Interviewer: The target is nitrogen fixation nifHD1 region GlnB-like protein 2, from Methanosarcina barkeri.

Its sequence is: MKEVTAVVRPNKMSVTKDALDKIGYRRMTAIPVLGKGKQRGISGELNFYIQPKLLAKRYSTGMKYIPKRLLSIVVNDEDVDQVIKTIIGVNQTAQIGDGKIFVESIDEVIRIRTGEKGELALK

The starting nanobody, numbered sequentially along its chain, is: QLQLVESGGGLVQAGGSMRLSCAASGFIDDFNLGWHRQAPGKQRELVAKIFYGYKDYDDSVKGRFTISRDNTKNTVYLQMNSLKVEDTAVYYCAATYVLGLRLQEYWGQGTQVTVSS

In silico complex, binder last:
């Protein structure tokens, strides 16, 4: 079993969930995060009381962190390539900020309600 | 090994239309397919992409360009309407696929598109 973790653009989260659902992966964890990189964030995008429409271009002095979404999905080894392909297929723009995918081995999954293990706990 | 061959480029007047084709040597059904372009002195940029029914476009071409594919002919298309001089570039077809956690990339040789005023 593998855990696939992807850091993606917030505006791509809906299409990513839709695409993964169509290949049978409805159960995932998604959280908002702040990412640091070469892409500049719009300072004040989290503060709607400021009228900052040009601050991110010229006058932004502060925020180097950009809103992202972290999603996590645990899949069988045979499905990992399909999941990765799907995430890339709907997120890739070839621009800075497309995000990253991390893949890690998972030794065991246990459903808390039933004690089911492994592949049965993923259903 | 997938081979890609672009066709349909050439000279066109501004405001005109042109359709590019990219013929693949094998099945493209599960590939992430796209068109890129490179103008003289500029970096290559993604123009349009298609993955199954999901399409995405660079902002500079939205509403003017349409990507499509025909899996029975192993061909991907770029319909370009309302062409501008700034659309002048070499256009490349690209296909990507994931196998064994590795991203495989396949590129065509490119076709020249020249838009005259």
């Amino acid at each position: 079993m593998k855990e696939v973790t992807a850091v993606v653009r917030p505006n791509k989260m809906s299409v990513t969930k839709d695409a993964l659902d169509k290949i049978g992966y409805r159960r995932m964890t998604a959280i908002p995060v702040l990412g640091k990189g070469k892409q500049r964030g719009i300072s004040g995008e989290l503060n709607f009381y400021i009228q900052p429409k040009l601050l991110a271009k010229r006058y932004s002095t502060g925020m180097k962190y950009i809103p992202k979404r972290l999603l996590s999905i645990v899949v069988n080894d045979e499905d990992v390539d399909q999941v990765i392909k799907t995430i890339i297929g709907v997120n890739q723009t070839a621009q800075i900020g497309d995000g990253k995918i991390f893949v890690e081995s998972i030794d065991e999954v246990i459903r808390i309600r039933t004690g089911e293990k492994g592949e049965l706990a993923l259903k | 090994q997938l081979q890609l061959v672009e066709s349909g480029g050439g000279l066109v007047q501004a405001g005109g239309s042109m359709r590019l084709s990219c013929a693949a040597s094998g099945f493209i059904d599960d590939f992430n397919l796209g068109w890129h372009r490179q103008a003289p002195g500029k970096q290559r940029e993604l123009v349009a992409k298609i993955f199954y029914g999901y399409k995405d476009y660079d902002d500079s071409v939205k509403g003017r360009f349409t990507i499509s594919r025909d899996n029975t002919k192993n061909t991907v298309y770029l319909q370009m309407n309302s062409l501008k001089v700034e659309d002048t570039a070499v256009y490349y077809c690209a296909a990507t696929y994931v196998l064994g956690l590795r991203l495989q990339e396949y590129w065509g040789q490119g076709t020249q598109v020249t838009v005259s005023s």

Designer: All structures and binding changes here are computational predictions, not observations.

Interviewer: Would you expect K49A+F51E+G100R+L101A to help this binder engage the target?

Designer: No, it should greatly hinder engagement. In the starting binder, Lys49 hydrogen-bonds to the target's Gly89 backbone, Phe51 lies against its helix at Lys85, Thr86 and Gly89, and Leu101 meets its Val80 and Val103. The variant has no reliable pose. Trimming two side chains and replacing a ring with a charge plausibly removes that support, though no single swap can be blamed.

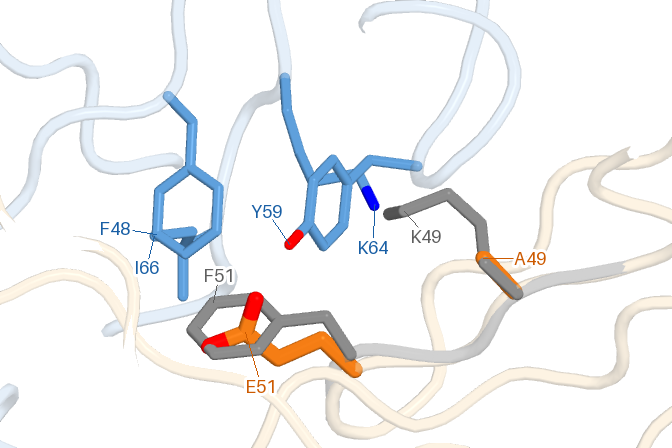
F51E and K49A, with the old binder overlaid on the new pose, old side chains gray, new ones orange, and target Phe48, Tyr59, Lys64 and Ile66 blue. Each close-up shows one of several predicted models, with close polar atoms joined by dashes; the text counts only contacts that most of the models share.

Interviewer: How should N32I+D56E rank against the starting design?

Designer: Far below it in predicted binding. The binder's Asn32, in CDR1, hydrogen-bonds to target Gln92, and its Asp56, in CDR2, forms a salt bridge with target Lys12. Isoleucine has no polar side-chain group, while glutamate keeps the charge but adds length. With no dependable placement for the variant, the cause is unclear.

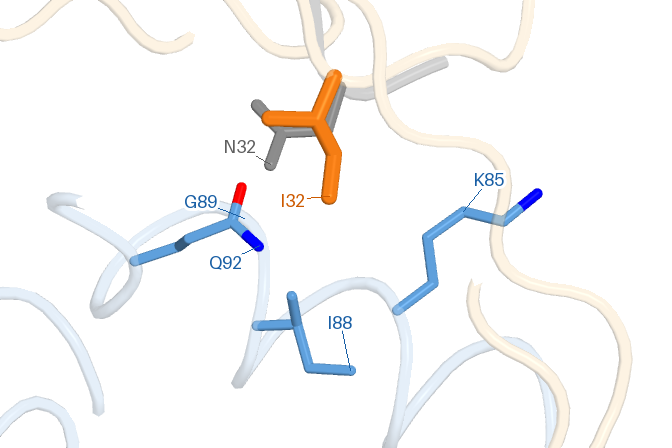
N32I with target Lys85, Ile88, Gly89 and Gln92.

Interviewer: Does F51Y+Y54W+D56E+L101K make this a better binder?

Designer: No, a much worse one is predicted, with no trustworthy pose. The binder's original Tyr54 rests on target Val15, Ala19 and Val90 and hydrogen-bonds to the Ala19 backbone. Enlarging both CDR2 aromatics may spoil the fit, and Lys101 brings a charge where leucine met hydrophobic residues.

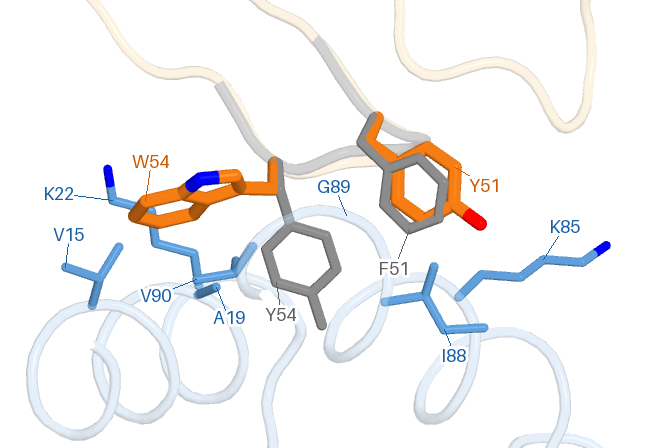
Y54W and F51Y, with the old binder overlaid on the new pose, and target residues including Val15, Ala19, Lys85 and Val90.

Interviewer: Would you expect F51L+L99N to help?

Designer: No, it should hinder engagement badly, and the binder cannot be placed with confidence. Its Leu99 only grazes target Asp81, whereas its Phe51 covers part of the helix. I suspect the loss of that flat ring, although the swaps aren't separated.

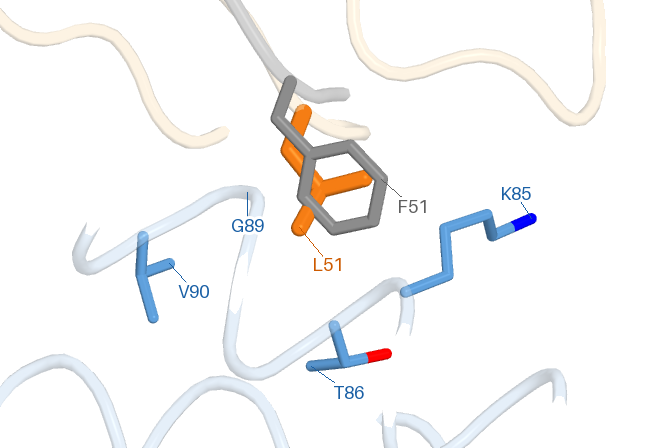
F51L with target Lys85, Thr86, Gly89 and Val90.

Interviewer: Where should L103V+E105M rank against the start?

Designer: Above it in predicted binding, so it becomes the best design so far. In CDR3, Glu105 has no steady contact, but Met105 reaches target Ala94, so a nonpolar chain may suit that loop better. The binder's Val103 only brushes target Ile88, as leucine does. Its Thr96 gains a hydrogen bond to target Gln92, while its Leu101 loses contact with target Val80 and Asp81.

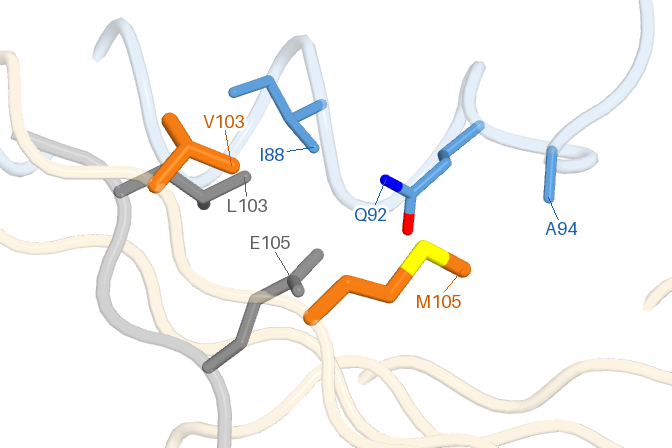
E105M and L103V with target Ile88, Gln92 and Ala94.

Interviewer: Does adding N32I+Y52K+G100R+L101I make it a better binder?

Designer: No, it's predicted to be about the same, so these swaps are dropped. The binder's Ile32 adds packing against target Ile88, and its Arg100 makes a backbone hydrogen bond to target Asp81. But its Ile101 only skims target Val103, where leucine packs, and its Lys52 finds no steady partner. Gains and losses may cancel.

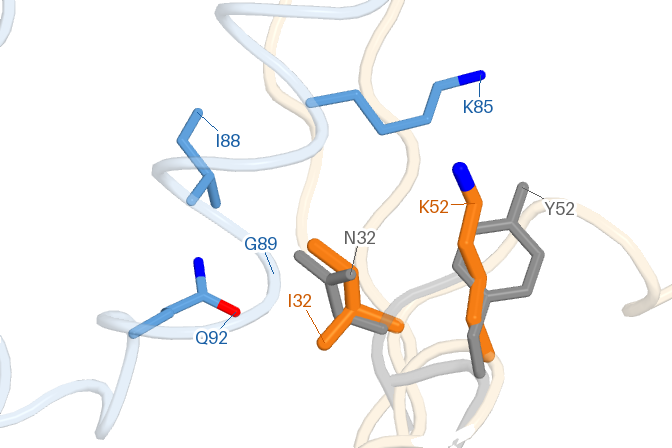
N32I and Y52K with target Lys85, Ile88, Gly89 and Gln92.

Interviewer: Would you expect N32I+D56E to help the best design so far?

Designer: No, predicted engagement seems unaffected, and the pair isn't kept. The binder's Ile32 extends its contact from target Gly89 to Lys85 and Ile88, and its Glu56 preserves the salt bridge. However, its Phe51 loses target Lys85, and its Lys49 nears the like-charged target Lys12. The same pair is very damaging in the starting design, so background matters.

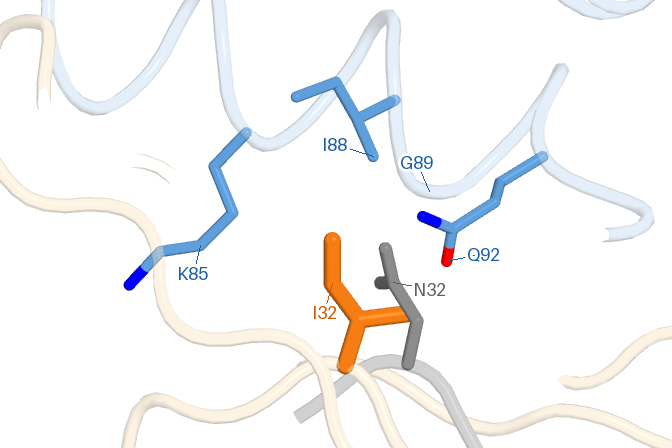
N32I with target Lys85, Ile88, Gly89 and Gln92.

Interviewer: How should G100R+L101M rank against the best design so far?

Designer: Above it, by prediction, and both swaps carry forward. Where the binder's Leu101 packs only against target Val103, Met101 also reaches Val80 and Ile84. The backbones of both new residues hydrogen-bond to target Asp81. G100R brought no net gain in the design containing Ile101, which suggests, without isolating it, that flexible, unbranched methionine fits this hydrophobic patch better.

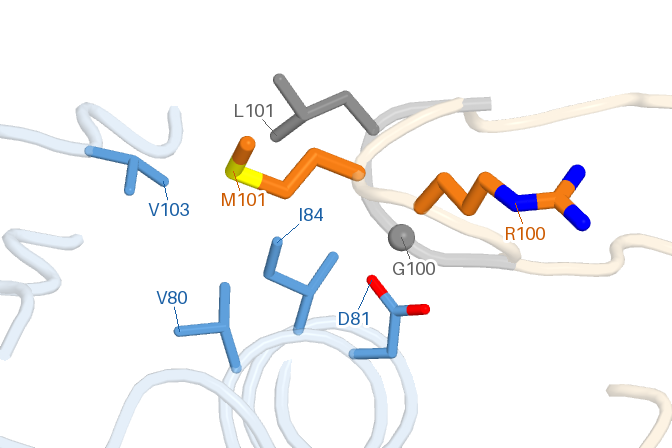
L101M and G100R with target Val80, Asp81, Ile84 and Val103.

Interviewer: Does F31T+N32I+D56E+L99R improve that binder?

Designer: Yes, slightly, in the prediction, making this the best design so far. The binder's Ile32 trades asparagine's hydrogen bond with target Gln92 for packing against Lys85 and Ile88. Its Glu56 keeps the salt bridge, while Thr31 and Arg99 make little or no contact, like their predecessors. Its Lys49 gains hydrogen bonds to the target backbone at Val90 and Gln92, but its Tyr54 loses contacts, perhaps limiting the gain.

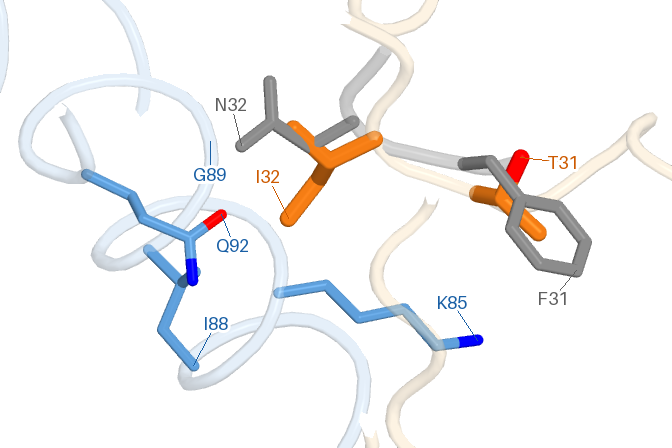
N32I and F31T with target Lys85, Ile88, Gly89 and Gln92.

Interviewer: Would you expect M101A+M105R to help engagement?

Designer: No, it should hinder it severely. The binder's Ala101 keeps the backbone hydrogen bond but no longer reaches target Val80, Ile84 or Val103. Its Arg105 still lies against target Gln92 and adds a hydrogen bond, while its Thr96 and Trp107 lose packing. Uncovering the hydrophobic patch is a likely cost, though the arginine may contribute.

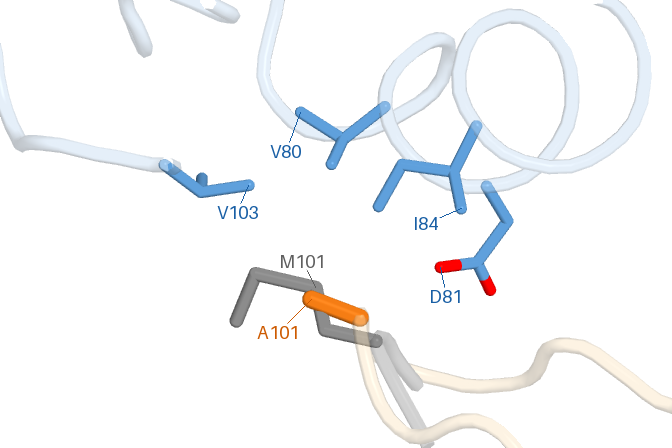
M101A with target Val80, Asp81, Ile84 and Val103.

Interviewer: Where should K49M+M105Y rank against the best design so far?

Designer: Far below it in modelled binding. The binder's Met49 touches target Gly89 but cannot replace lysine's hydrogen bonds to the backbone of Gly89, Val90 and Gln92. Its Tyr105 adds contact with target Ile88, yet the pose shifts and its Ile32 loses packing. Lysine may anchor the binder at the helix end, or the bulky tyrosine may displace it.

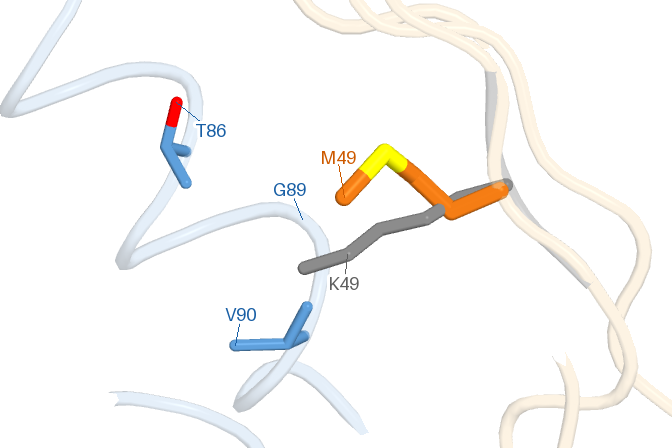
K49M, with the old binder overlaid on the new pose, and target Thr86, Gly89 and Val90.

Interviewer: Does Y52V+Y97E+M101G+M105T make a better binder?

Designer: No, a worse one is expected. Binder positions 52 and 97 have no steady contact before or after. Gly101 keeps the backbone bond but has no side chain for the hydrophobic patch, and the shorter Thr105 scarcely reaches target Gln92. Lost methionine packing is the likeliest explanation.

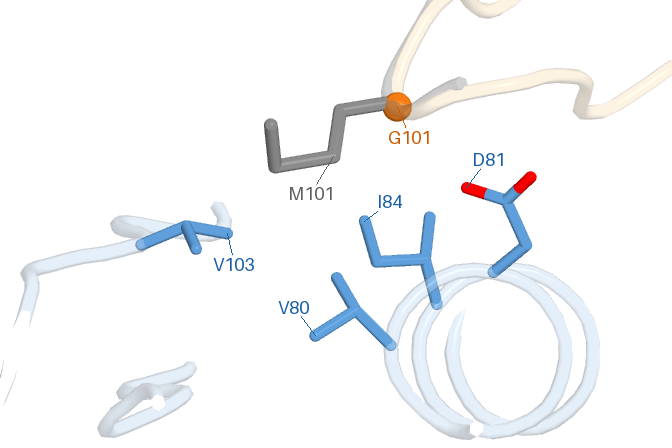
M101G with target Val80, Asp81, Ile84 and Val103.

Interviewer: Would you expect I28T+L33V+M101R+M105L to help?

Designer: No, engagement should be about the same, so the best design so far stands. The CDR1 swaps lie off the interface, and the binder's Leu105 makes lighter contact with target Gln92 than methionine. Its Arg101 still packs against target Val80 and Ile84, despite approaching the positive Lys2. Arginine's long hydrocarbon stem may partly stand in for methionine.

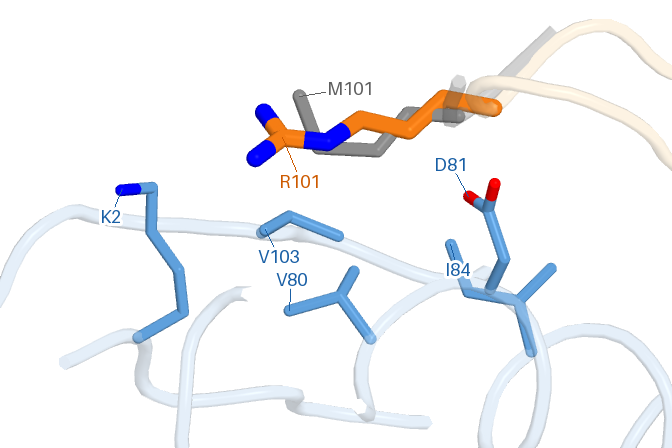
M101R with target Lys2, Val80, Asp81, Ile84 and Val103.

Interviewer: How should Y52V+G53D rank against the best design so far?

Designer: Above it in predicted binding, and both swaps are kept. Neither CDR2 position makes steady target contact, before or after. Neighbouring Tyr54 regains packing against target Val90, so the loop may settle differently, but the contacts don't fully explain the gain.

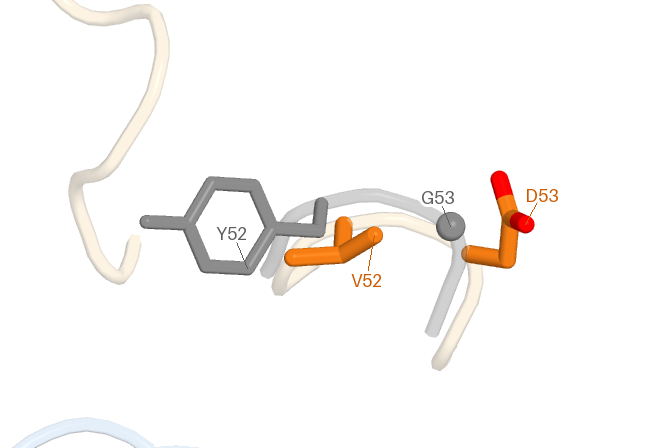
Y52V and G53D, with no target residue close enough to draw.

Interviewer: Which design is best overall?

Designer: The one carrying F31T+N32I+Y52V+G53D+D56E+L99R+G100R+L101M+L103V+E105M. It is predicted to bind far better than the start, with moderate confidence in its interface.

Its sequence is: QLQLVESGGGLVQAGGSMRLSCAASGFIDDTILGWHRQAPGKQRELVAKIFVDYKEYDDSVKGRFTISRDNTKNTVYLQMNSLKVEDTAVYYCAATYVRRMRVQMYWGQGTQVTVSS

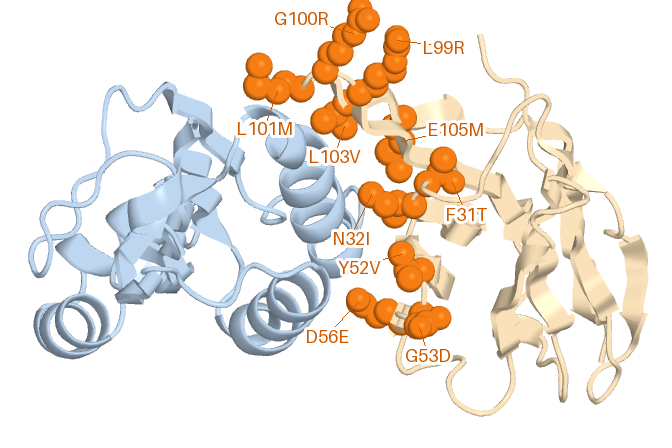
The whole final complex, with the target pale blue, the binder pale orange and side chains that differ from the start as orange spheres.

Interviewer: What does this target want from a binder?

Designer: The predictions favor covering the target's helix from Val80 to Val90 and the loop after it, though with swaps always grouped, individual preferences are inferences. In CDR3, they favor a long side chain at 101, especially methionine, for target Val80, Ile84 and Val103, with backbone hydrogen bonds to Asp81. The binder's Val98 adds helix packing, and its Thr96 and Met105 meet target Gln92.

In CDR2, they favor lysine at 49 to bond with the target backbone, phenylalanine at 51 against the helix, tyrosine at 54 against target Val15 and Val90, and an acidic residue at 56 for target Lys12. Isoleucine at binder position 32 suits the helix in some backgrounds. The predictions argue against designs that shrink 101 to alanine or glycine, or that replace the binder's Lys49 or Phe51.